# Side-chain swaps in a nanobody against a lipocalin-like protein

The target is a lipocalin-like protein from Epilithonimonas arachidiradicis: MKKLILFALASLSIISCRKDDDESQATIVGTWKIDKHITRYGNGSTVTDVLDDCEIKTNITFSNDGTVSSVGYFKSDESSTNCQIHNSKGTYDYQESNKTITLLLEEEGVTTAEVENLTSNHLTLVAMQHDFDGDGTDDKLIRIFKK

The starting nanobody, numbered sequentially along its chain: DVQLVESGGGLVQAGGSLRVSCAASGRTLSSFTNGWFRQAPGKEREFVAAIRRNGGLTYYADSVKGRFTISRDSAKNTVYLQMNSLKPEDTAVYYCAAGYDLPLRSLRAERYYHYWGQGTQVTVSS

Predicted starting complex, target first:
């Protein structure tokens, strides 16, 4: 087995030759920690889900070779103080021109999301879009990640 | 998108058992947190049970804990609610629901579930 571990960069090291401190050179590659779950309704109002002290540790890693992995943390019930861990892995395809990422996760199947914002330290995904409250206007399920 | 159809409701005597089912079409149920809610006449719809997308952990309302079991059969794209030791208070319309990737504090609240079935009646006679 290739013991992997290799990795990581997240750090931005050196700048592109074209521009200055663009230490904000944005790339989807790296490890992203979940920050917020938000529902944005068609009328512009938002609701932020409360993540507990296990769920906030959840992270997703996009690798240069097109693989993706995630580590989910969750409680077995509301009174638990310990986090159970669920690992997931698969492949991804990020289409920068369309700002669309497609994940194929082994246990969860195919998911496609819009990349609404990508900076050197924040990633905002529209994970699903549908008229959830029945008012005729689509609502968005948003996941915000940080490095 | 996703269509949910409940079945298996009916009349049962107190102390008895019943299993209701929720078959889905369109998308795989294992991509969602799946929930069961119920509404008794004149009451607000209330949370009964949920099974998470990740890891398959299950959660229950206190009033049903120990008596009800939620499960999911991915091959049949179906979620089940096994109801044992039924009481007249369990009489309600039972609704299947699906929500995307719901955190623990949201999975008990119906407003976070995106897809709903039309419900199946369960009546428990004394």
């Amino acid at each position: 087995m290739k013991k992997l571990i290799l990795f990581a960069l997240a750090s931005l090291s050196i700048i592109s030759c074209r521009k200055d401190d663009d230490e904000s050179q944005a790339t989807i590659v790296g490890t992203w920690k979940i920050d917020k779950h938000i529902t944005r309704y068609g009328n512009g109002s938002t609701v932020t889900d409360v993540l507990d002290d296990c769920e906030i540790k959840t992270n997703i890693t996009f690798s240069n070779d097109g693989t993706v992995s995630s580590v989910g943390y969750f409680k077995s019930d509301e009174s638990s103080t310990n986090c159970q861990i669920h690992n997931s892995k698969g492949t991804y395809d990020y289409q920068e021109s369309n700002k669309t990422i497609t994940l194929l996760l082994e246990e969860e199947g195919v998911t496609t999301a819009e990349v609404e914002n990508l900076t050197s330290n924040h990633l905002t995904l529209v994970a699903m879009q549908h008229d959830f409250d029945g008012d005729g206007t689509d609502d968005k399920l948003i996941r915000i990640f940080k490095k | 998108d996703v269509q949910l159809v409940e079945s298996g409701g009916g009349l049962v005597q107190a102390g008895g058992s019943l299993r209701v089912s929720c078959a889905a079409s369109g998308r795989t149920l294992s991509s969602f947190t799946n929930g069961w809610f119920r509404q008794a006449p004149g009451k607000e719809r209330e949370f009964v049970a949920a099974i998470r997308r990740n890891g398959g952990l299950t959660y229950y309302a206190d009033s049903v804990k120990g008596r009800f079991t939620i499960s999911r059969d991915s091959a049949k794209n179906t979620v089940y609610l096994q109801m044992n030791s039924l009481k007249p208070e369990d009489t309600a319309v039972y609704y299947c629901a699906a929500g995307y990737d719901l955190p623990l504090r949201s999975l008990r609240a119906e407003r976070y579930y995106h897809y709903w079935g039309q419900g199946t009646q369960v009546t428990v006679s004394s």

All structures and binding effects here are computed and would need experiments to confirm them.

## L57->I/R108->P

Q: Might L57->I/R108->P make the nanobody a weaker predicted binder?

A: Yes, far weaker, so the starting design stays. Binder L57, in CDR2, rests against target Q84, while binder R108, in CDR3, only grazes target E78. The mutant cannot be placed reliably on the target. Isoleucine branches close to the backbone and proline restricts it, so either could disturb a loop.

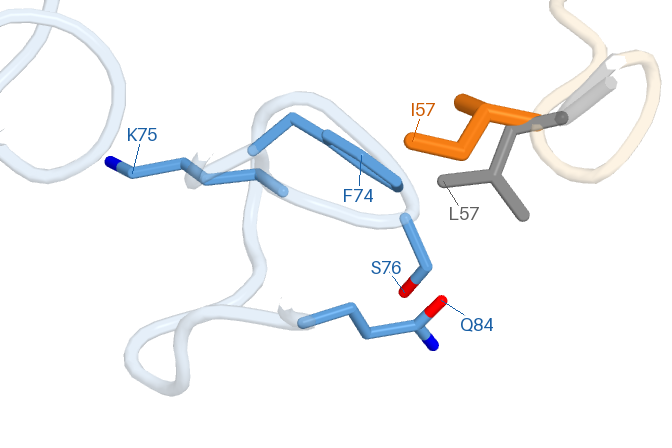
L57->I near target F74, K75, S76 and Q84, with the old side chain gray, the new one orange and target residues blue. Only one of the repeated predictions is pictured each time, with dashes for its possible hydrogen bonds; the description keeps to bonds found in a majority of the models.

## D101->E/R108->G

Q: Following D101->E/R108->G, how does predicted binding compare with the best design so far?

A: It is far worse, and both swaps are dropped. Binder D101, in CDR3, forms a salt bridge with target R143. Glutamate keeps the charge but reaches farther, while glycine removes the arginine beside target E78. No dependable binding arrangement emerges, and either swap could be responsible.

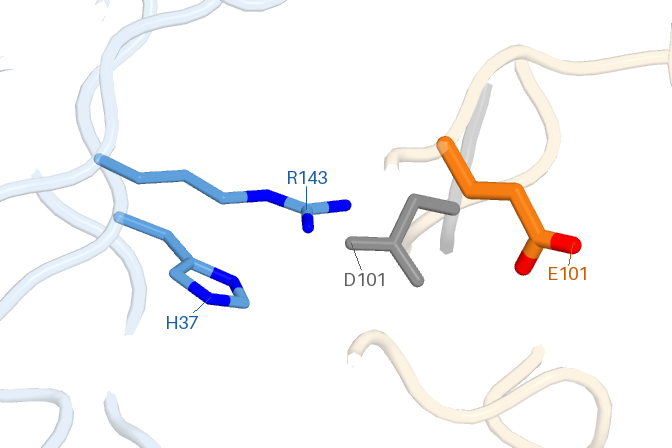
D101->E with target H37 and R143.

## R108->D

Q: Is R108->D a predicted gain, loss or neutral change for binding?

A: A large loss, so arginine stays. Aspartate would put a negative charge near target E78, and the mutant finds no convincing position. Since the original contact is faint, the arginine may matter through longer-range attraction or by supporting CDR3. Its loss could also account for both preceding results.

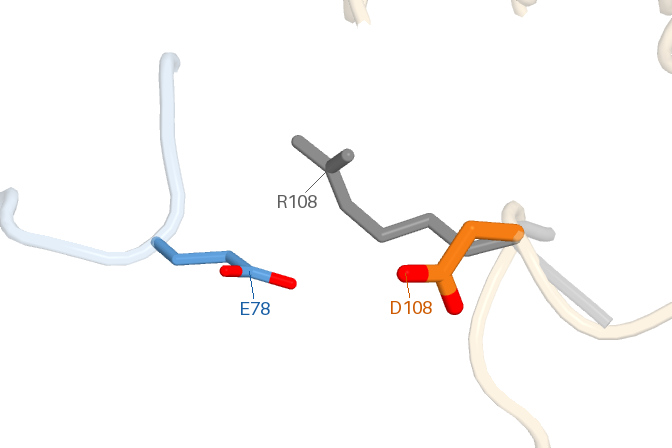
R108->D with target E78.

## G55->D/R108->D/H114->N

Q: Would you expect G55->D/R108->D/H114->N to destabilise the complex?

A: Yes, the predicted destabilisation is severe, and nothing is kept. Binder G55, in CDR2, brushes target H86, and binder H114, in CDR3, lies against target F132 and L141. The mutant's placement is uncertain. R108->D is already damaging alone, so this says little about the other swaps.

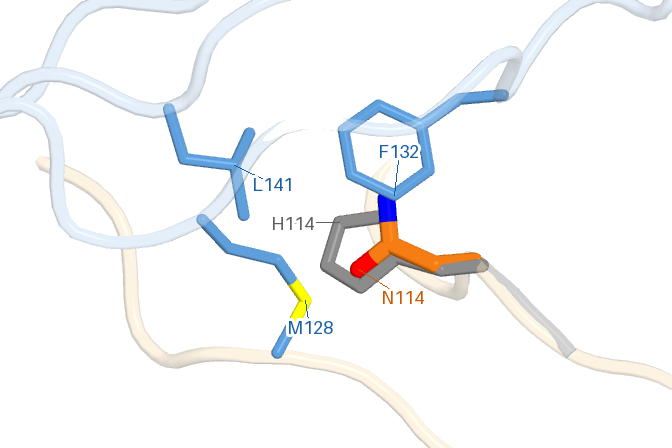
H114->N with target M128, F132 and L141.

## P103->L

Q: How does predicted affinity change with P103->L?

A: It falls steeply, and proline stays. Binder P103, in CDR3, sits against target D49 and L51. The mutant docks differently, with its leucine meeting target F145 instead. A larger hydrophobic side chain may fit poorly in the original spot beside the aspartate.

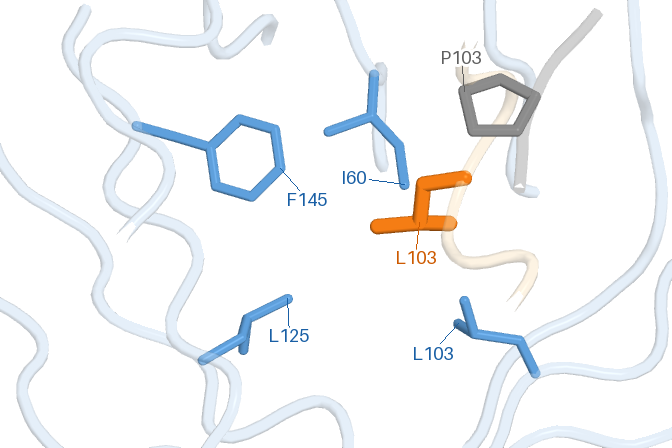
P103->L with target I60, L103, L125 and F145.

## S31->K

Q: Does S31->K improve the modelled fit to the target?

A: Yes, predicted binding improves, and this becomes the best design so far. Binder S31, in CDR1, scarcely reaches target E108. Lysine hydrogen-bonds to that residue's backbone and to target T111, against which it also rests. Its length and terminal amino group probably bridge a gap that serine cannot.

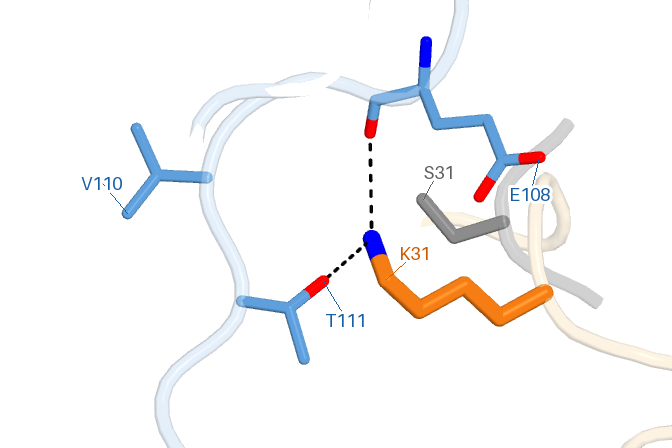
S31->K with target E108, V110 and T111.

## Y115->F

Q: Could Y115->F make the nanobody a weaker predicted binder?

A: Not weaker, just about equivalent, so tyrosine stays. At this CDR3 position, both rings lie against target M128, H130 and F132. The ring appears to do the work, with little help from the hydroxyl.

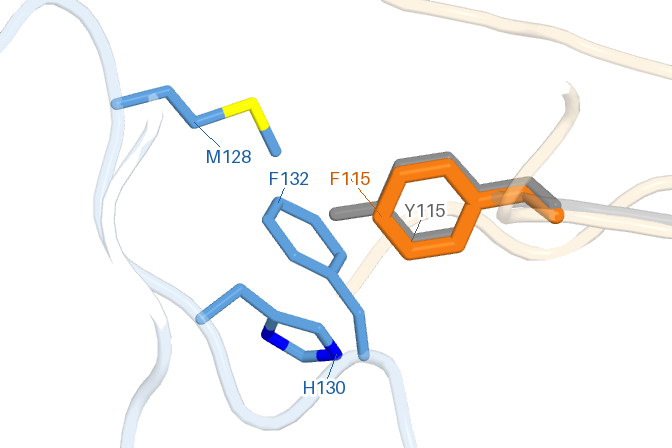
Y115->F with target M128, H130 and F132.

## F32->L/D101->R

Q: After F32->L/D101->R, how does predicted binding compare with the best design so far?

A: It is much worse, and neither swap is kept. Binder F32, in CDR1, leans on target M128, while binder D101 now only skims target H37 and R143. The mutant has no trustworthy placement. Arginine could repel R143, and leucine lacks the aromatic face that suits methionine, but the effects cannot be separated.

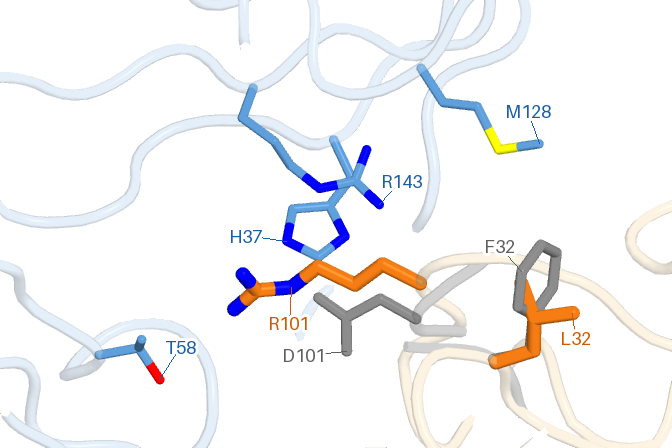
F32->L/D101->R with target H37, T58, M128 and R143.

## K31->S/G55->D/H114->N

Q: Would you label K31->S/G55->D/H114->N a predicted gain, loss or neutral change?

A: A heavy loss, so the lysine design stands. The swaps remove binder K31's links to target E108 and T111, add charge near target H86, and take away the ring against target F132 and L141. No reliable complex emerges. The starting design docks with S31, so G55->D, H114->N or both probably contribute.

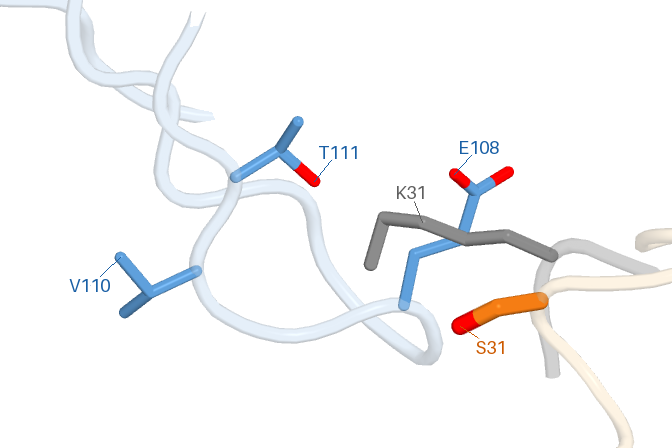
K31->S with target E108, V110 and T111.

## R52->I/Y100->V/S106->Y

Q: Is R52->I/Y100->V/S106->Y expected to destabilise the complex?

A: Yes, the modelled complex is greatly destabilised, and the swaps are discarded. Binder R52, in CDR2, makes a salt bridge with target E55 and touches target F74. In CDR3, Y100 covers target A127, M128, L141 and R143, and S106 just reaches target D49 and V50. The mutant cannot be positioned with confidence. Lost charge, lost ring surface and crowding are all plausible causes.

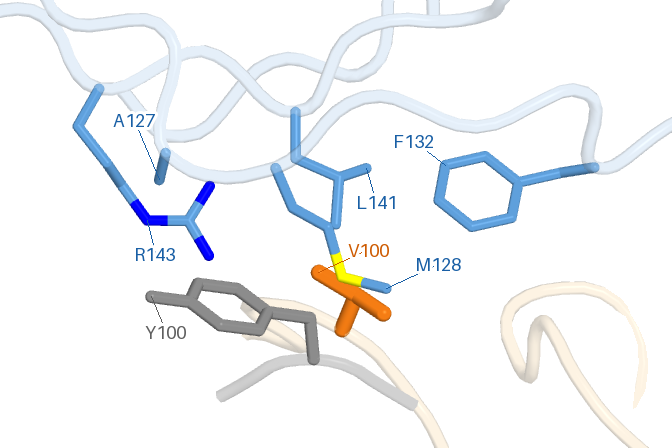
Y100->V with target A127, M128, F132, L141 and R143.

## F32->R

Q: What happens to predicted affinity with F32->R?

A: It drops sharply, so phenylalanine stays. The binder's ring against target M128 gives way to a flexible, charged side chain, and the docking becomes uncertain. This lone swap suggests that a hydrophobic ring matters here, for the contact or for the shape of CDR1.

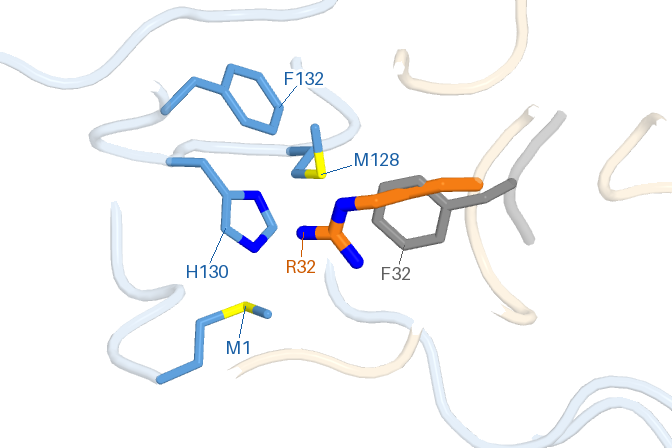
F32->R with target M1, M128, H130 and F132.

## L104->V

Q: Does L104->V improve modelled complementarity with the target?

A: No, predicted binding worsens greatly, and leucine stays. Binder L104, in CDR3, hydrogen-bonds through its backbone to target E55 and rests against target K75 and E78. The mutant has no dependable placement. Valine is also hydrophobic, but may be too short or may distort that backbone.

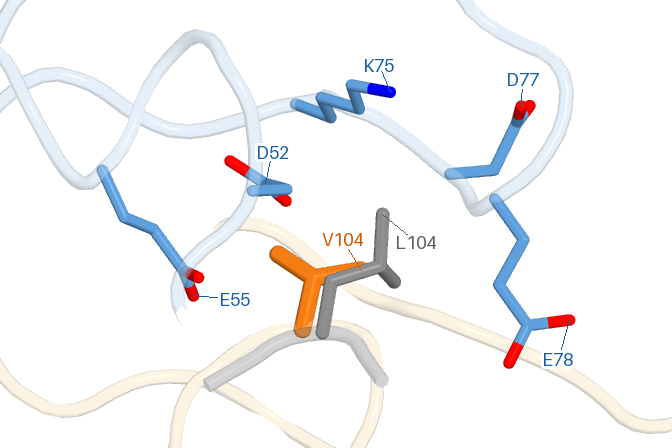
L104->V with target D52, E55, K75, D77 and E78.

## N54->F/P103->T

Q: Might N54->F/P103->T weaken predicted binding?

A: No, it strengthens it, giving a new best design so far. In CDR2, binder N54 touches target F74, while phenylalanine meets both F74 and H86, ring against rings. In CDR3, threonine gives up proline's contact with target L51, touches target H37 and D49, and hydrogen-bonds to D49 and the V50 backbone. Its small size and hydroxyl may suit this spot where leucine does not, though neither swap can be credited alone.

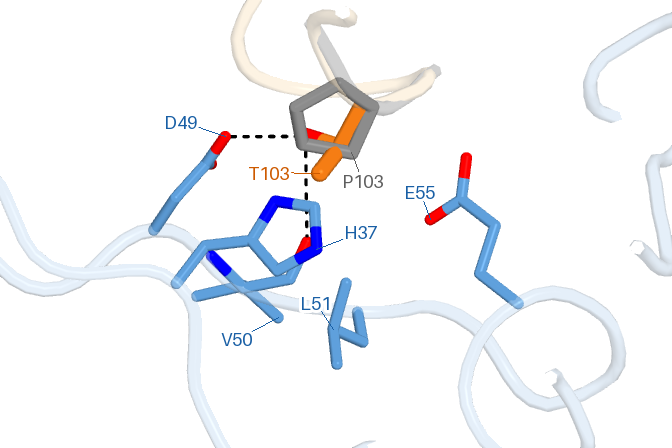
P103->T with target H37, D49, V50, L51 and E55.

## L104->E

Q: Following L104->E, how does predicted binding compare with the best design so far?

A: It is far worse, so leucine remains. Glutamate might pair with target K75, but it would also crowd the negative charges of target E55 and E78, and no convincing complex forms. Together with the valine result, this suggests a need for both leucine's reach and its neutrality.

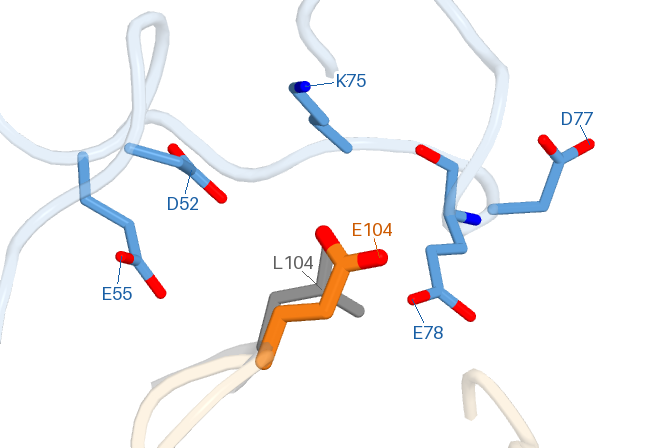
L104->E with target D52, E55, K75, D77 and E78.

## Y112->W

Q: Does Y112->W count as a gain, loss or neutral change in predicted binding?

A: A gain, and tryptophan joins the best design so far. Binder Y112, in CDR3, lies against target V47 and D49. The larger ring also reaches T48, probably helping by covering more of this strand. Elsewhere, binder Y115 gains contact with target H130, while binder T103 loses target H37.

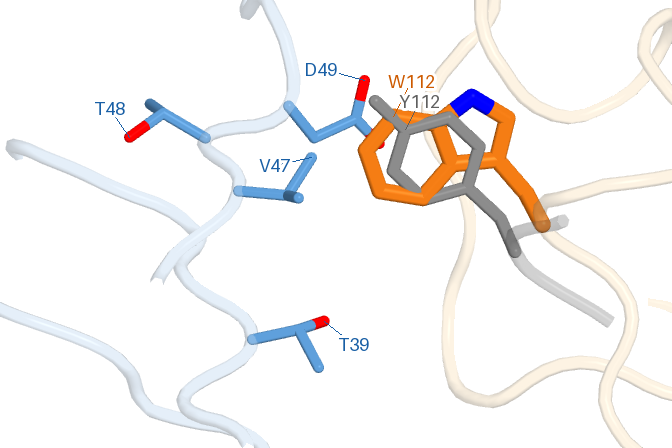
Y112->W with target T39, V47, T48 and D49.

## R105->V/H114->F

Q: Would you expect R105->V/H114->F to make the complex less stable?

A: Yes, it is predicted to be far less stable, and both swaps are dropped. In CDR3, binder R105 rests on target V50, and H114 on target F132 and L141. The mutant cannot be docked reliably. Hydrophobic replacements look reasonable for those partners, so the contacts do not explain the result.

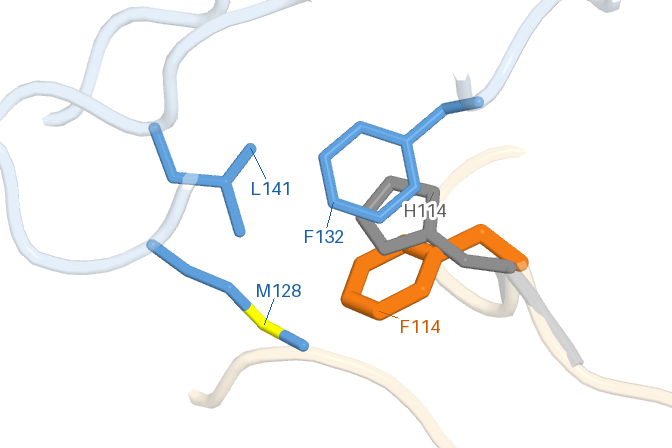
H114->F with target M128, F132 and L141.

## R27->L/L57->F/Y100->F

Q: How does predicted affinity respond to R27->L/L57->F/Y100->F?

A: It rises, and all three swaps carry forward. Binder R27, in CDR1, touches target M128, whereas leucine makes no lasting contact. Binder F57 extends leucine's contact with target F74 to Q84 and H86. Binder F100 keeps tyrosine's coverage of target A127, M128, L141 and R143, with a backbone hydrogen bond to R143 that the starting design also has. Binder T103 additionally settles against target V50. The broader contact at 57 may help, but no mutant isolates it.

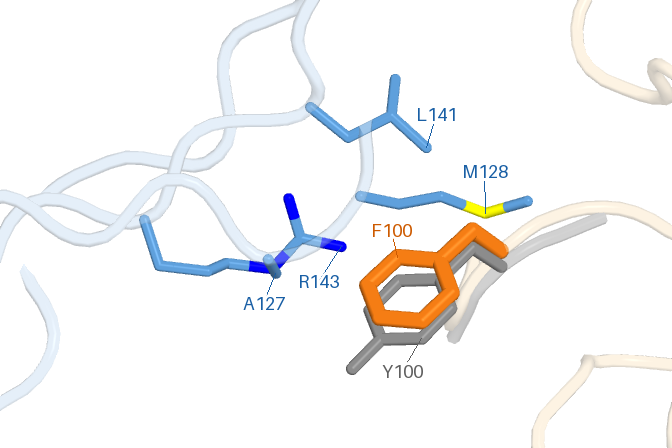
Y100->F with target A127, M128, L141 and R143.

## F32->A/F57->V/F100->M

Q: Does F32->A/F57->V/F100->M improve the modelled interface?

A: No, predicted binding worsens greatly, and the rings stay. Binder A32 loses target M128. Binder V57 keeps target F74 and meets S76, but loses Q84 and H86. Binder M100 keeps target M128, L141 and the backbone bond to R143, but loses its side-chain contact with A127 and R143. Binder T103 shifts its nonpolar contact from target V50 to E55, and hydrogen bonds appear from binder K31 to target E108 and binder D101 to target H37. These apparently cannot offset the lost aromatic surface.

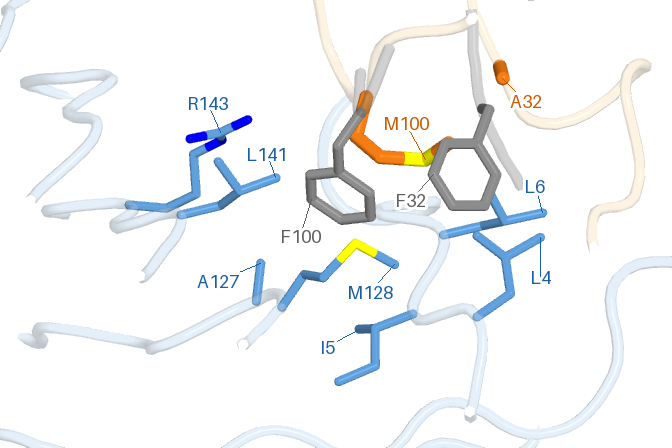
F32->A/F100->M with target A127, M128, L141 and R143.

## What the predictions favor

The best design overall carries R27->L/S31->K/N54->F/L57->F/Y100->F/P103->T/Y112->W. It has a confidently modelled interface and is predicted to bind far better than the start.

Its sequence is: DVQLVESGGGLVQAGGSLRVSCAASGLTLSKFTNGWFRQAPGKEREFVAAIRRFGGFTYYADSVKGRFTISRDSAKNTVYLQMNSLKPEDTAVYYCAAGFDLTLRSLRAERWYHYWGQGTQVTVSS

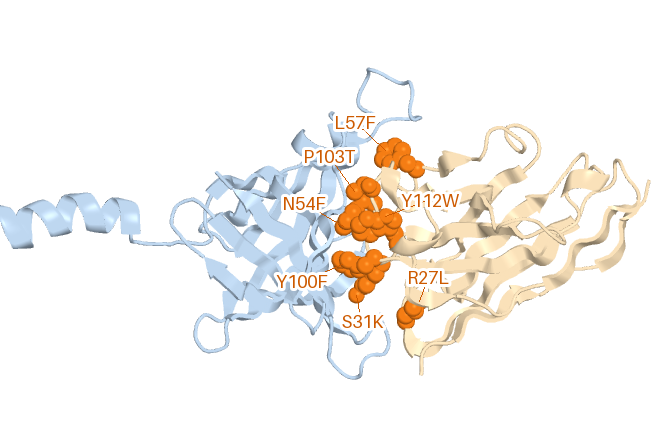
The final complex, with the target pale blue, the binder pale orange and side chains that differ from the start as orange spheres.

The predictions favor aromatic rings on three parts of the target. Binder F32, F100, H114 and Y115 cover the patch around target M128, F132 and L141, where the tyrosine hydroxyls appear dispensable. Binder F54 and F57 meet target F74 and H86, and binder W112 lies on target V47 and D49.

Around these rings, the final model pairs opposite charges: binder R52 with target E55, binder R53 with target E108, binder R108 with target E78, and binder D101 with target R143. A long hydrogen-bond donor suits binder position 31, where lysine ends up reaching the backbone of target V110. Small hydroxyl-bearing side chains at binder 103 and 106 bond to target D49, and leucine is favored at binder 104, against target K75 and E78.

The clearest swaps to avoid, each tested alone, are aspartate at binder 108, arginine at 32, leucine at 103, and valine or glutamate at 104. Changing binder R52, D101, R105 or H114, or removing the ring at 100, also looks risky, though that evidence comes only from combined swaps.